Engineer: The target is the tRNA (N6-threonylcarbamoyladenosine(37)-N6)-methyltransferase TrmO: MNEIKFTPIGYVKNNVRELRFGDFAKEVSEIVVDEKYTEALDGIEDYSHIIIVYWMDKVKEHVIKHQPQGNPEVPIVGIFACRCPARPNPIAITTVKLLERKGNRIKVEGLDVLNGTPVIDIKPHWPQYDKVENAKIPDWVNKLKF

The starting design is an 88-residue minibinder: MKKSKYRSEEDMAVMRRAAAKHPEVMRELDEKIARLQAAGVKLTDEQIQRVQSALMIFLVTYGLSRNSGDPEETLQDQFDYLRKLAAQ

Here is the predicted structure of the unmutated complex.
Amino acid sequence: MNEIKFTPIGYVKNNVRELRFGDFAKEVSEIVVDEKYTEALDGIEDYSHIIIVYWMDKVKEHVIKHQPQGNPEVPIVGIFACRCPARPNPIAITTVKLLERKGNRIKVEGLDVLNGTPVIDIKPHWPQYDKVENAKIPDWVNKLKF
Amino acid sequence: MKKSKYRSEEDMAVMRRAAAKHPEVMRELDEKIARLQAAGVKLTDEQIQRVQSALMIFLVTYGLSRNSGDPEETLQDQFDYLRKLAAQ
């Protein structure tokens, strides 16, 4: 099986130095994109929301099955049936509000990660692609805390 | 709850290593269990193992993202779950 190699396109800059539990919907972060990709951001400012693809670089191990949030009333599920970071490739995605762009820097709201988190890719949020009306989810998801 | 969700020895090894990094959290659960038993609450080995395993898997993700969960809320949920089982 061939290896896949990623190089970060940028890094998160914020004041978050440790994980803290609570409501982080208002957390403001800057993404500093590598200067060579500055023009790849052209047009991004026309979107209210974008998708940040990032690597949770502190994850060192993974499991094949997880019990989300350690909740004993939630079933054990395969790692791909939940959003636990302890997965084979700790890639995460978050849809965030785009606040502004200055050159190779963008300011976003709702990115709940540590300072220095590597960013792999950025995509615009397109409701035509990203929103699924009337999606069915398992009832146990409603037992999780967000 | 579906019963077909057994864990591999490989996953259990990851979980045990995570638990070893947070013995204070595992000890707090053990103390809560001991208090229930001292109060006359009858818990089976299976019930105890279920919540211990759930806490261990939580600890695999603890500190890796803000959405991993709050350890104090998780411990309280474990305690409430055991009290609920004991009342049945």

How does it sit on the target?

Analyst: Every structure and outcome here is computed, and none is measured. The binder's first helix and the loop before it lie along target Glu61 to Lys65. Helices 3 and 4 meet the target loop around Gly70 and Pro72, while the binder loop between them reaches target Phe21, Pro85 and Asp112. Each step is compared with the incumbent, the best design so far.

Engineer: Consider Val51Ile in helix 3, where the binder's valine rests on target Pro72. Does it raise, lower or preserve binding?

Analyst: It lowers predicted binding. The variant has no reliable pose, so contacts cannot explain the loss, though the extra methyl group may fit poorly beside the proline.

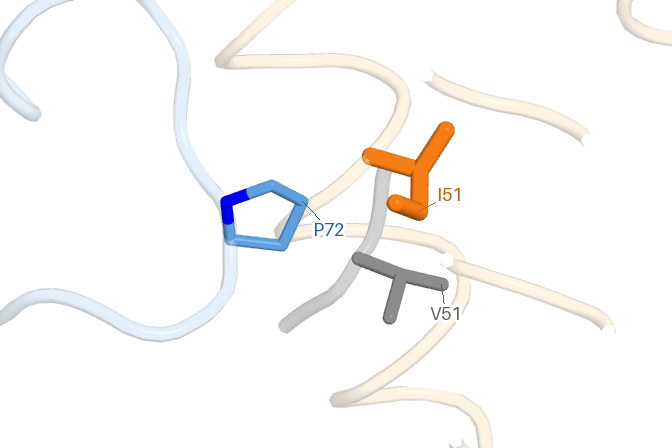
Val51Ile beside target Pro72, with the old side chain gray, the new one orange and the target's residues blue. Dashes in these pictures mark polar contacts in a single prediction; the text goes by what most predictions agree on, which may be fewer bonds.

Engineer: Binder Ala54, also in helix 3, touches target Gly70 and Pro72. True or false: the Ala54Leu variant and the incumbent bind about equally?

Analyst: True, as predicted. Leucine touches target Gln67 and Pro72, and binder Glu73 gains a salt bridge to target Lys145. However, binder Arg7 loses its hydrogen bond, and binder Val51 and Ile57 lose some packing, so the changes may cancel.

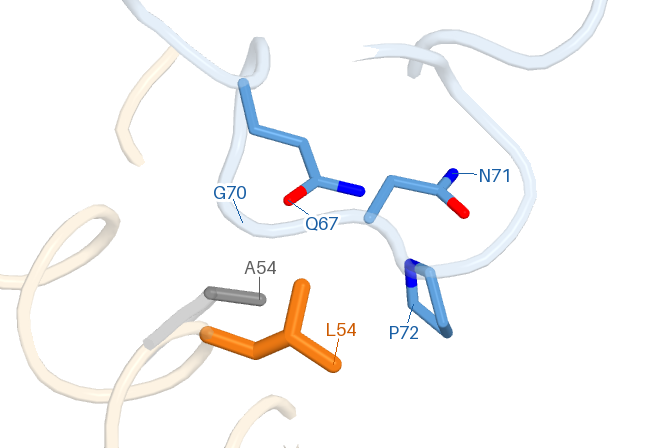
Ala54Leu with target Gln67, Gly70, Asn71 and Pro72.

Engineer: Is Tyr62Leu + Gly63Tyr + Asn67Tyr likely to be harmful? In this binder loop, Tyr62 lies against target Phe21, Gly63 grazes target Leu19, and Asn67 just reaches target Gln69 and Asp112.

Analyst: Yes, predicted binding falls sharply, and no dependable pose emerges. Losing a flexible glycine and adding bulky rings could distort the loop, but no single substitution can be blamed.

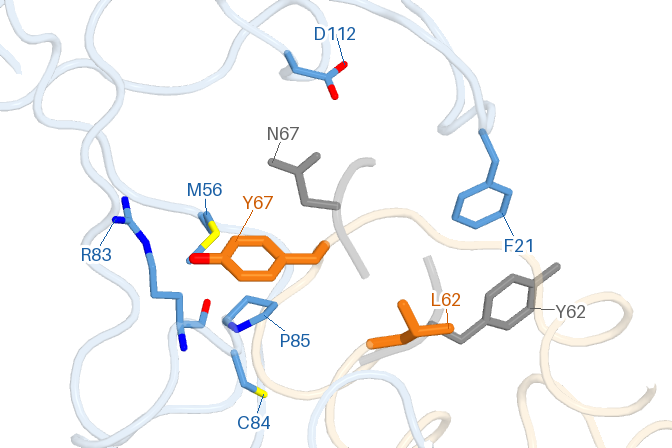
Asn67Tyr and Tyr62Leu, laid onto the earlier design's pose, near target Phe21, Met56, Pro85 and Asp112.

Engineer: Binder Ser68, in the same loop, only brushes target Gln69 and Pro85. Should I prioritize Ser68His?

Analyst: There is no particular reason to, as predicted binding is unchanged. Histidine meets target Gln69, Lys145 and Phe146 and hydrogen-bonds to the Lys145 backbone. Binder Tyr62 and Pro71 let go of target Phe21, which may offset that.

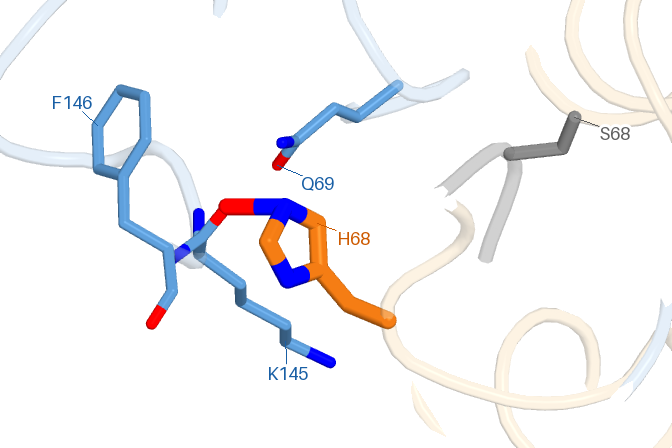
Ser68His with target Gln69, Lys145 and Phe146, the old binder laid onto the new pose.

Engineer: Could Leu64Tyr boost affinity? This loop leucine sits against target Lys58, Val59 and Pro85.

Analyst: No, predicted binding stays level. Tyrosine keeps the same partners, and binder Glu73 pairs with target Lys145. The patch seems to accept either an aliphatic or an aromatic side chain.

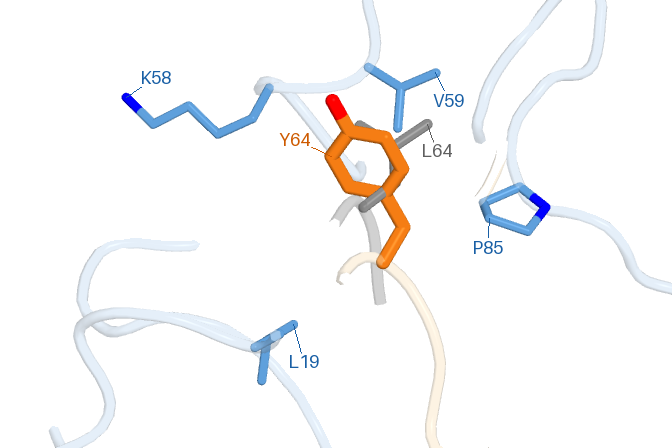
Leu64Tyr with target Leu19, Lys58, Val59 and Pro85.

Engineer: Consider Arg7Leu + Asp11Met + Phe58Ser. Binder Arg7 hydrogen-bonds to the backbone of target Lys65 and touches Ile76. Binder Asp11 lies on target Val63 and Ile64 and bonds to the backbone of Ile64 and Lys65, while binder Phe58 meets target Gln69. Does binding rise, fall or hold?

Analyst: It is predicted to fall. Leu7 and Ser58 make no lasting contact, and Met11 keeps only target Val63. The binder shifts, gaining contacts with target Glu61, Ala86 and Leu19 but losing the hydrogen bonds from its own Tyr6 and Arg50. Nonpolar side chains cannot bond to exposed backbone, which plausibly contributes, though the three effects are not separable.

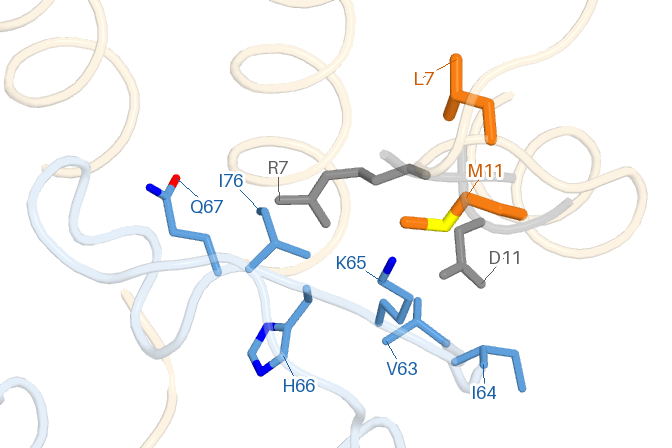
Asp11Met and Arg7Leu with target Val63 to Gln67 and Ile76.

Engineer: Binder Met1 has no stable partner, Arg17 forms a salt bridge with target Glu61, and binder Arg66 forms one with target Asp112 while touching Phe24. True or false: Met1His + Arg17Tyr + Arg66Thr binds about as well as the incumbent?

Analyst: False; it is predicted to bind far worse and cannot be placed with confidence. Removing two positive charges that face target carboxylates is a plausible cause, but neither is tested alone.

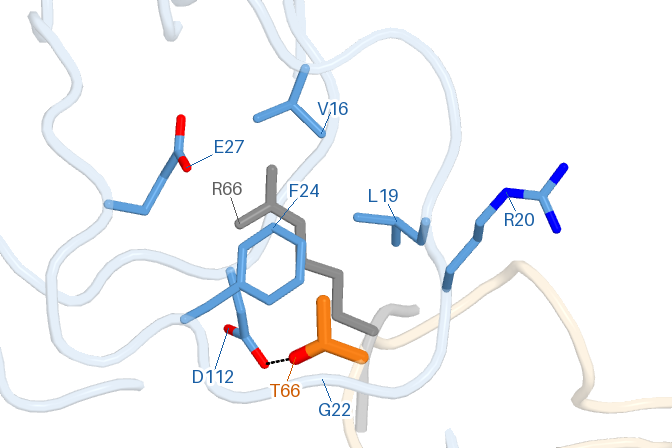
Arg66Thr with target Val16, Leu19, Phe24 and Asp112.

Engineer: Is Lys5Leu + Val51Leu + Tyr81Asn likely to hurt? The lysine skims target Lys65 and Ile76, the valine touches target Pro72, and the tyrosine, in helix 4, covers target Pro72 and Glu73.

Analyst: Yes, modelled binding is weaker. Leu51 and Asn81 keep the same partners and Leu5 still skims target Ile76, so the contacts explain little. Asparagine offers the proline less surface than a ring does, and position 51 may again resist enlargement.

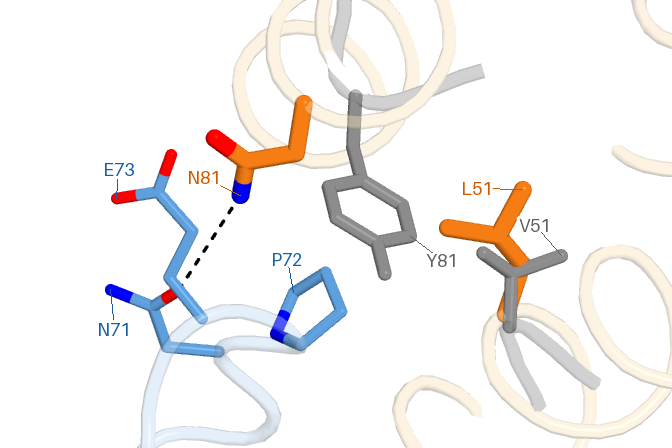
Tyr81Asn and Val51Leu with target Asn71, Pro72 and Glu73.

Engineer: Should I prioritize Met1Gln? The binder's first residue has no persistent contact in the incumbent.

Analyst: Not especially; expected binding is about the same. Glutamine finds no steady partner either, which probably explains it.

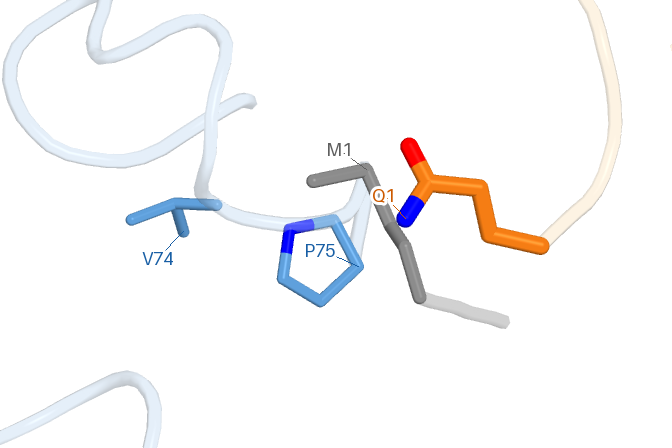
Met1Gln with target Val74 and Pro75, the old binder laid onto the new pose.

Engineer: Could Ala54Ile + Phe58Ala + Ser65Val strengthen binding? The alanine sits on target Gly70 and Pro72, the phenylalanine on target Gln69, and the serine lightly touches target Leu19 and Pro85.

Analyst: No, predicted binding drops steeply, with no trustworthy pose. Leucine is tolerated at 54, so size alone is an unlikely cause. Branching close to the backbone at 54 or 65, or losing the ring at 58, could each matter.

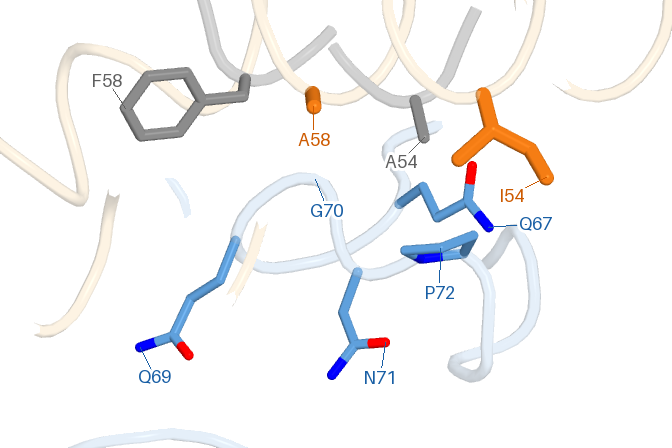
Ala54Ile and Phe58Ala, laid onto the earlier design's pose, with target Gln67, Gln69, Gly70 and Pro72.

Engineer: Consider Thr61Asp at the end of helix 3, where threonine contacts target Cys84 and Pro85. Does it raise, lower or preserve binding?

Analyst: It raises predicted binding, and this variant replaces the starting design as the incumbent. Aspartate stays against target Pro85 and now touches and hydrogen-bonds to target His66. A carboxylate is a good acceptor for a histidine ring's NH, which likely explains the gain. The bridge from binder Glu73 to target Lys145 appears too, but it also accompanies neutral substitutions.

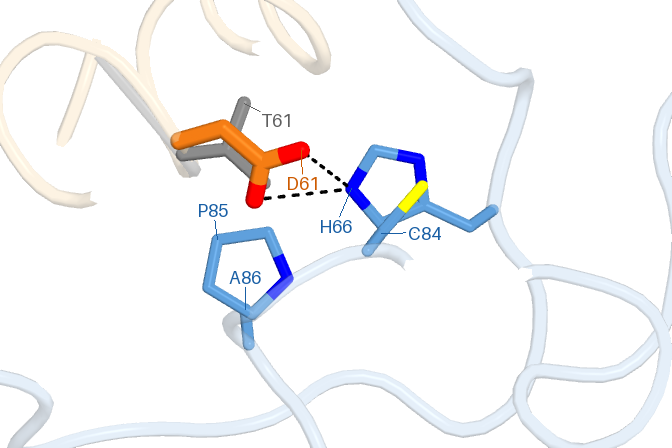
Thr61Asp with target His66, Cys84, Pro85 and Ala86.

Engineer: True or false: Asp11Arg + Phe58Ile + Tyr81Trp binds about as well as this incumbent? The aspartate holds the target backbone at Ile64 and Lys65, the phenylalanine meets target Gln69, and the tyrosine covers target Pro72 and Glu73.

Analyst: False; computed binding is much worse, and the pose is uncertain. Arginine cannot accept hydrogen bonds from backbone amides as aspartate does, although the other two substitutions may share the blame.

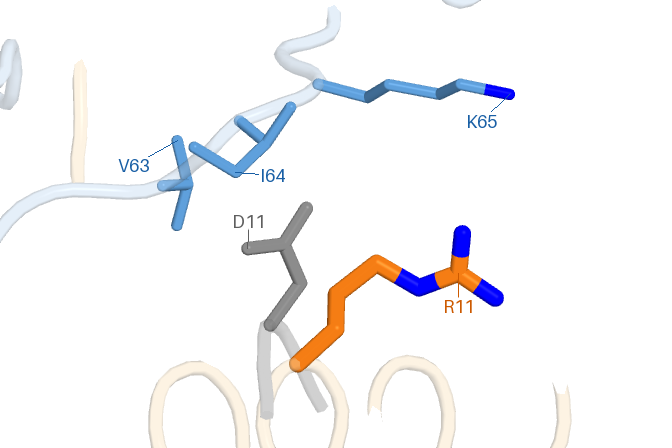
Asp11Arg, laid onto the earlier design's pose, with target Val63, Ile64 and Lys65.

Engineer: Is Gly69Pro likely to be harmful? This binder loop glycine makes only glancing contact with target Phe21.

Analyst: No, it is predicted to be neutral. Proline settles against target Gln69 and Lys145. The loop apparently tolerates stiffening here without profiting from it.

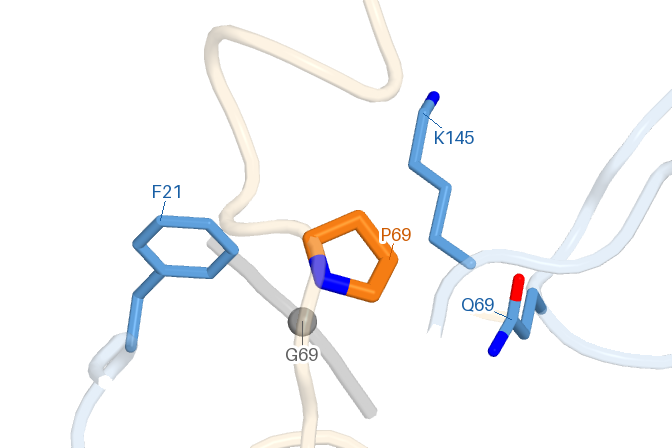
Gly69Pro with target Phe21, Gln69 and Lys145.

Engineer: In the current incumbent, binder Met1 rests on target Pro75 and Val77. Does Met1Gly deserve priority?

Analyst: Not particularly, since modelled binding holds steady. Glycine gives up those contacts, suggesting that they contribute little.

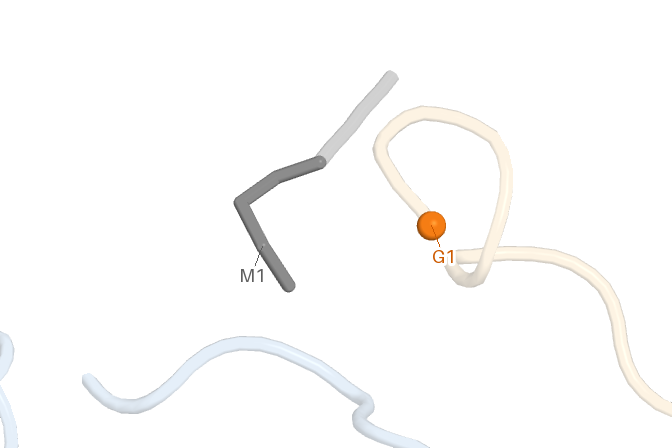
Met1Gly, the old binder laid onto the new pose, with no target residue close enough to be drawn.

Engineer: Could Lys5Trp boost affinity? The lysine just reaches target Ile76.

Analyst: No, binding is expected to stay level. Tryptophan lies more fully against that isoleucine, but packing from a loop near the chain's end may be too loose to count.

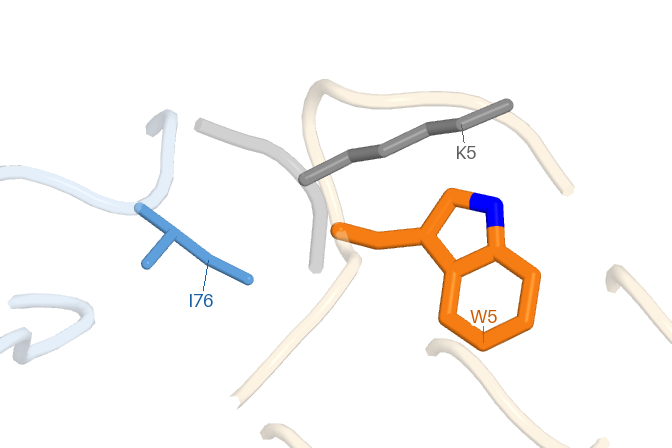
Lys5Trp with target Ile76.

Engineer: Consider Arg7Leu + Gln78Phe + Tyr81Phe. The arginine touches target Ile76. In helix 4, the glutamine hydrogen-bonds to the backbone of target Gly70 and touches Pro72, and the tyrosine covers target Pro72 and Glu73. Does binding rise, fall or hold?

Analyst: It falls a long way in the prediction, leaving no credible pose. Phenylalanine at 78 cannot make the backbone hydrogen bond and may crowd the target loop, but its effect is not isolated.

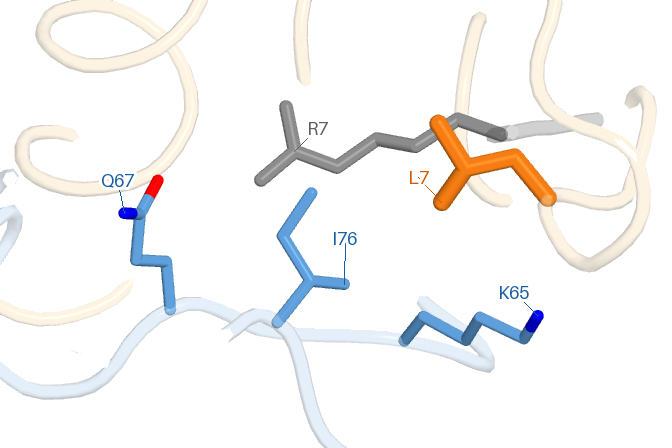
Arg7Leu, laid onto the earlier design's pose, with target Lys65, Gln67 and Ile76.

Engineer: Gln78Asn shortens that same side chain facing target Gly70 and Pro72. True or false: the variant and the incumbent bind about equally?

Analyst: False; it is predicted to bind better and becomes the incumbent, retaining Asp61. Asparagine makes the same hydrogen bond and packing, so the contacts do not explain the gain. Perhaps the shorter amide fits with less strain or has less freedom to lose.

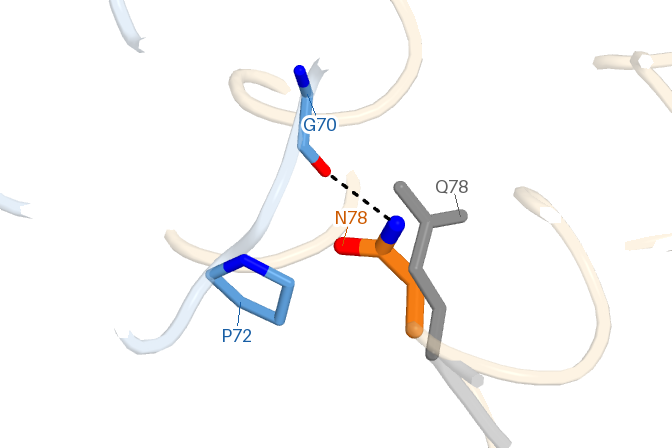
Gln78Asn with target Gly70 and Pro72.

Engineer: Is Asp70Ser + Thr74Val + Arg83Asp likely to do harm? The loop aspartate brushes target Phe21. In helix 4, the threonine grazes target Gln69 and Gly70, and the arginine has no regular target partner.

Analyst: No, it is predicted to help, and all three substitutions are carried forward. Val74 nestles against target Phe21 and Gly70, binder Ser70 skims target Leu19 and Arg20, and binder Asp83 makes no lasting contact. Binder Asp61 gains a hydrogen bond to the backbone of target Ala86, and binder Tyr62 and Arg66 reach target Leu19 and Val113, respectively. In exchange, binder Phe58 leaves target Gln69, binder Ser65 leaves target Pro85, and Arg66 loses its salt bridge. Replacing a hydroxyl with a methyl beside an aromatic ring may favor Val74, but the credit belongs to the set.

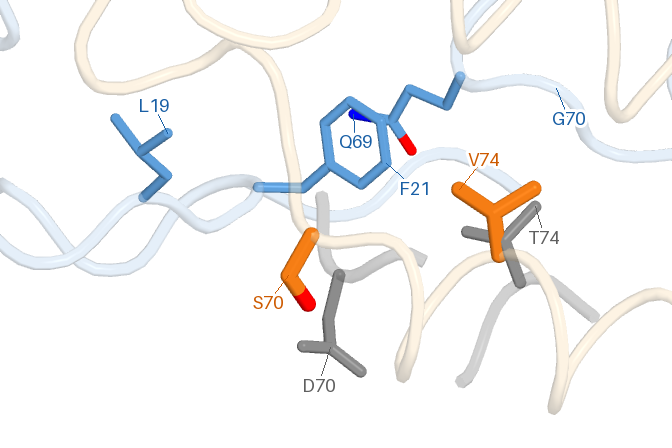
Thr74Val and Asp70Ser with target Leu19, Phe21, Gln69 and Gly70.

Engineer: Which design ranks best overall?

Analyst: The one carrying Thr61Asp + Asp70Ser + Thr74Val + Gln78Asn + Arg83Asp. It is predicted to bind far better than the start, and its interface is modelled with confidence.

Its sequence is: MKKSKYRSEEDMAVMRRAAAKHPEVMRELDEKIARLQAAGVKLTDEQIQRVQSALMIFLVDYGLSRNSGSPEEVLQDNFDYLDKLAAQ

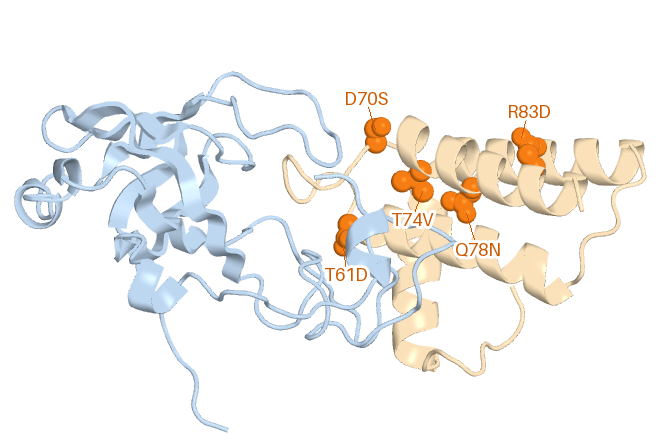
The whole final complex, with the target pale blue, the binder pale orange and the side chains that differ from the start as orange spheres.

Engineer: What does this target want from a binder?

Analyst: The predictions favor short polar side chains that hydrogen-bond to its loops. The clearest cases, each tested alone, are aspartate at binder position 61, facing target His66, and asparagine at 78, facing the backbone of target Gly70. The best design also keeps Arg7 and Asp11 on the target backbone around Lys65, and Arg17, Asp77 and Lys84 paired with target Glu61, Lys145 and Glu73, respectively, though none of these is tested alone.

For packing, the favored design has Ala54 and aromatic Tyr81 around target Pro72, nonpolar Phe58 and Val74 on target Phe21, and the long Arg66 side chain among target Phe24, Asp112 and Val113. Position 64 takes leucine or tyrosine, and the single substitutions at 1, 5, 54, 68 and 69 bring no predicted benefit, even when they add contacts.

The predictions argue against isoleucine at 51. With less certainty about the individual culprits, they also disfavor combinations that remove the backbone hydrogen bonds, replace Arg17 and Arg66, strip the ring from 58 or 81, or crowd the binder loop at 63 and 67.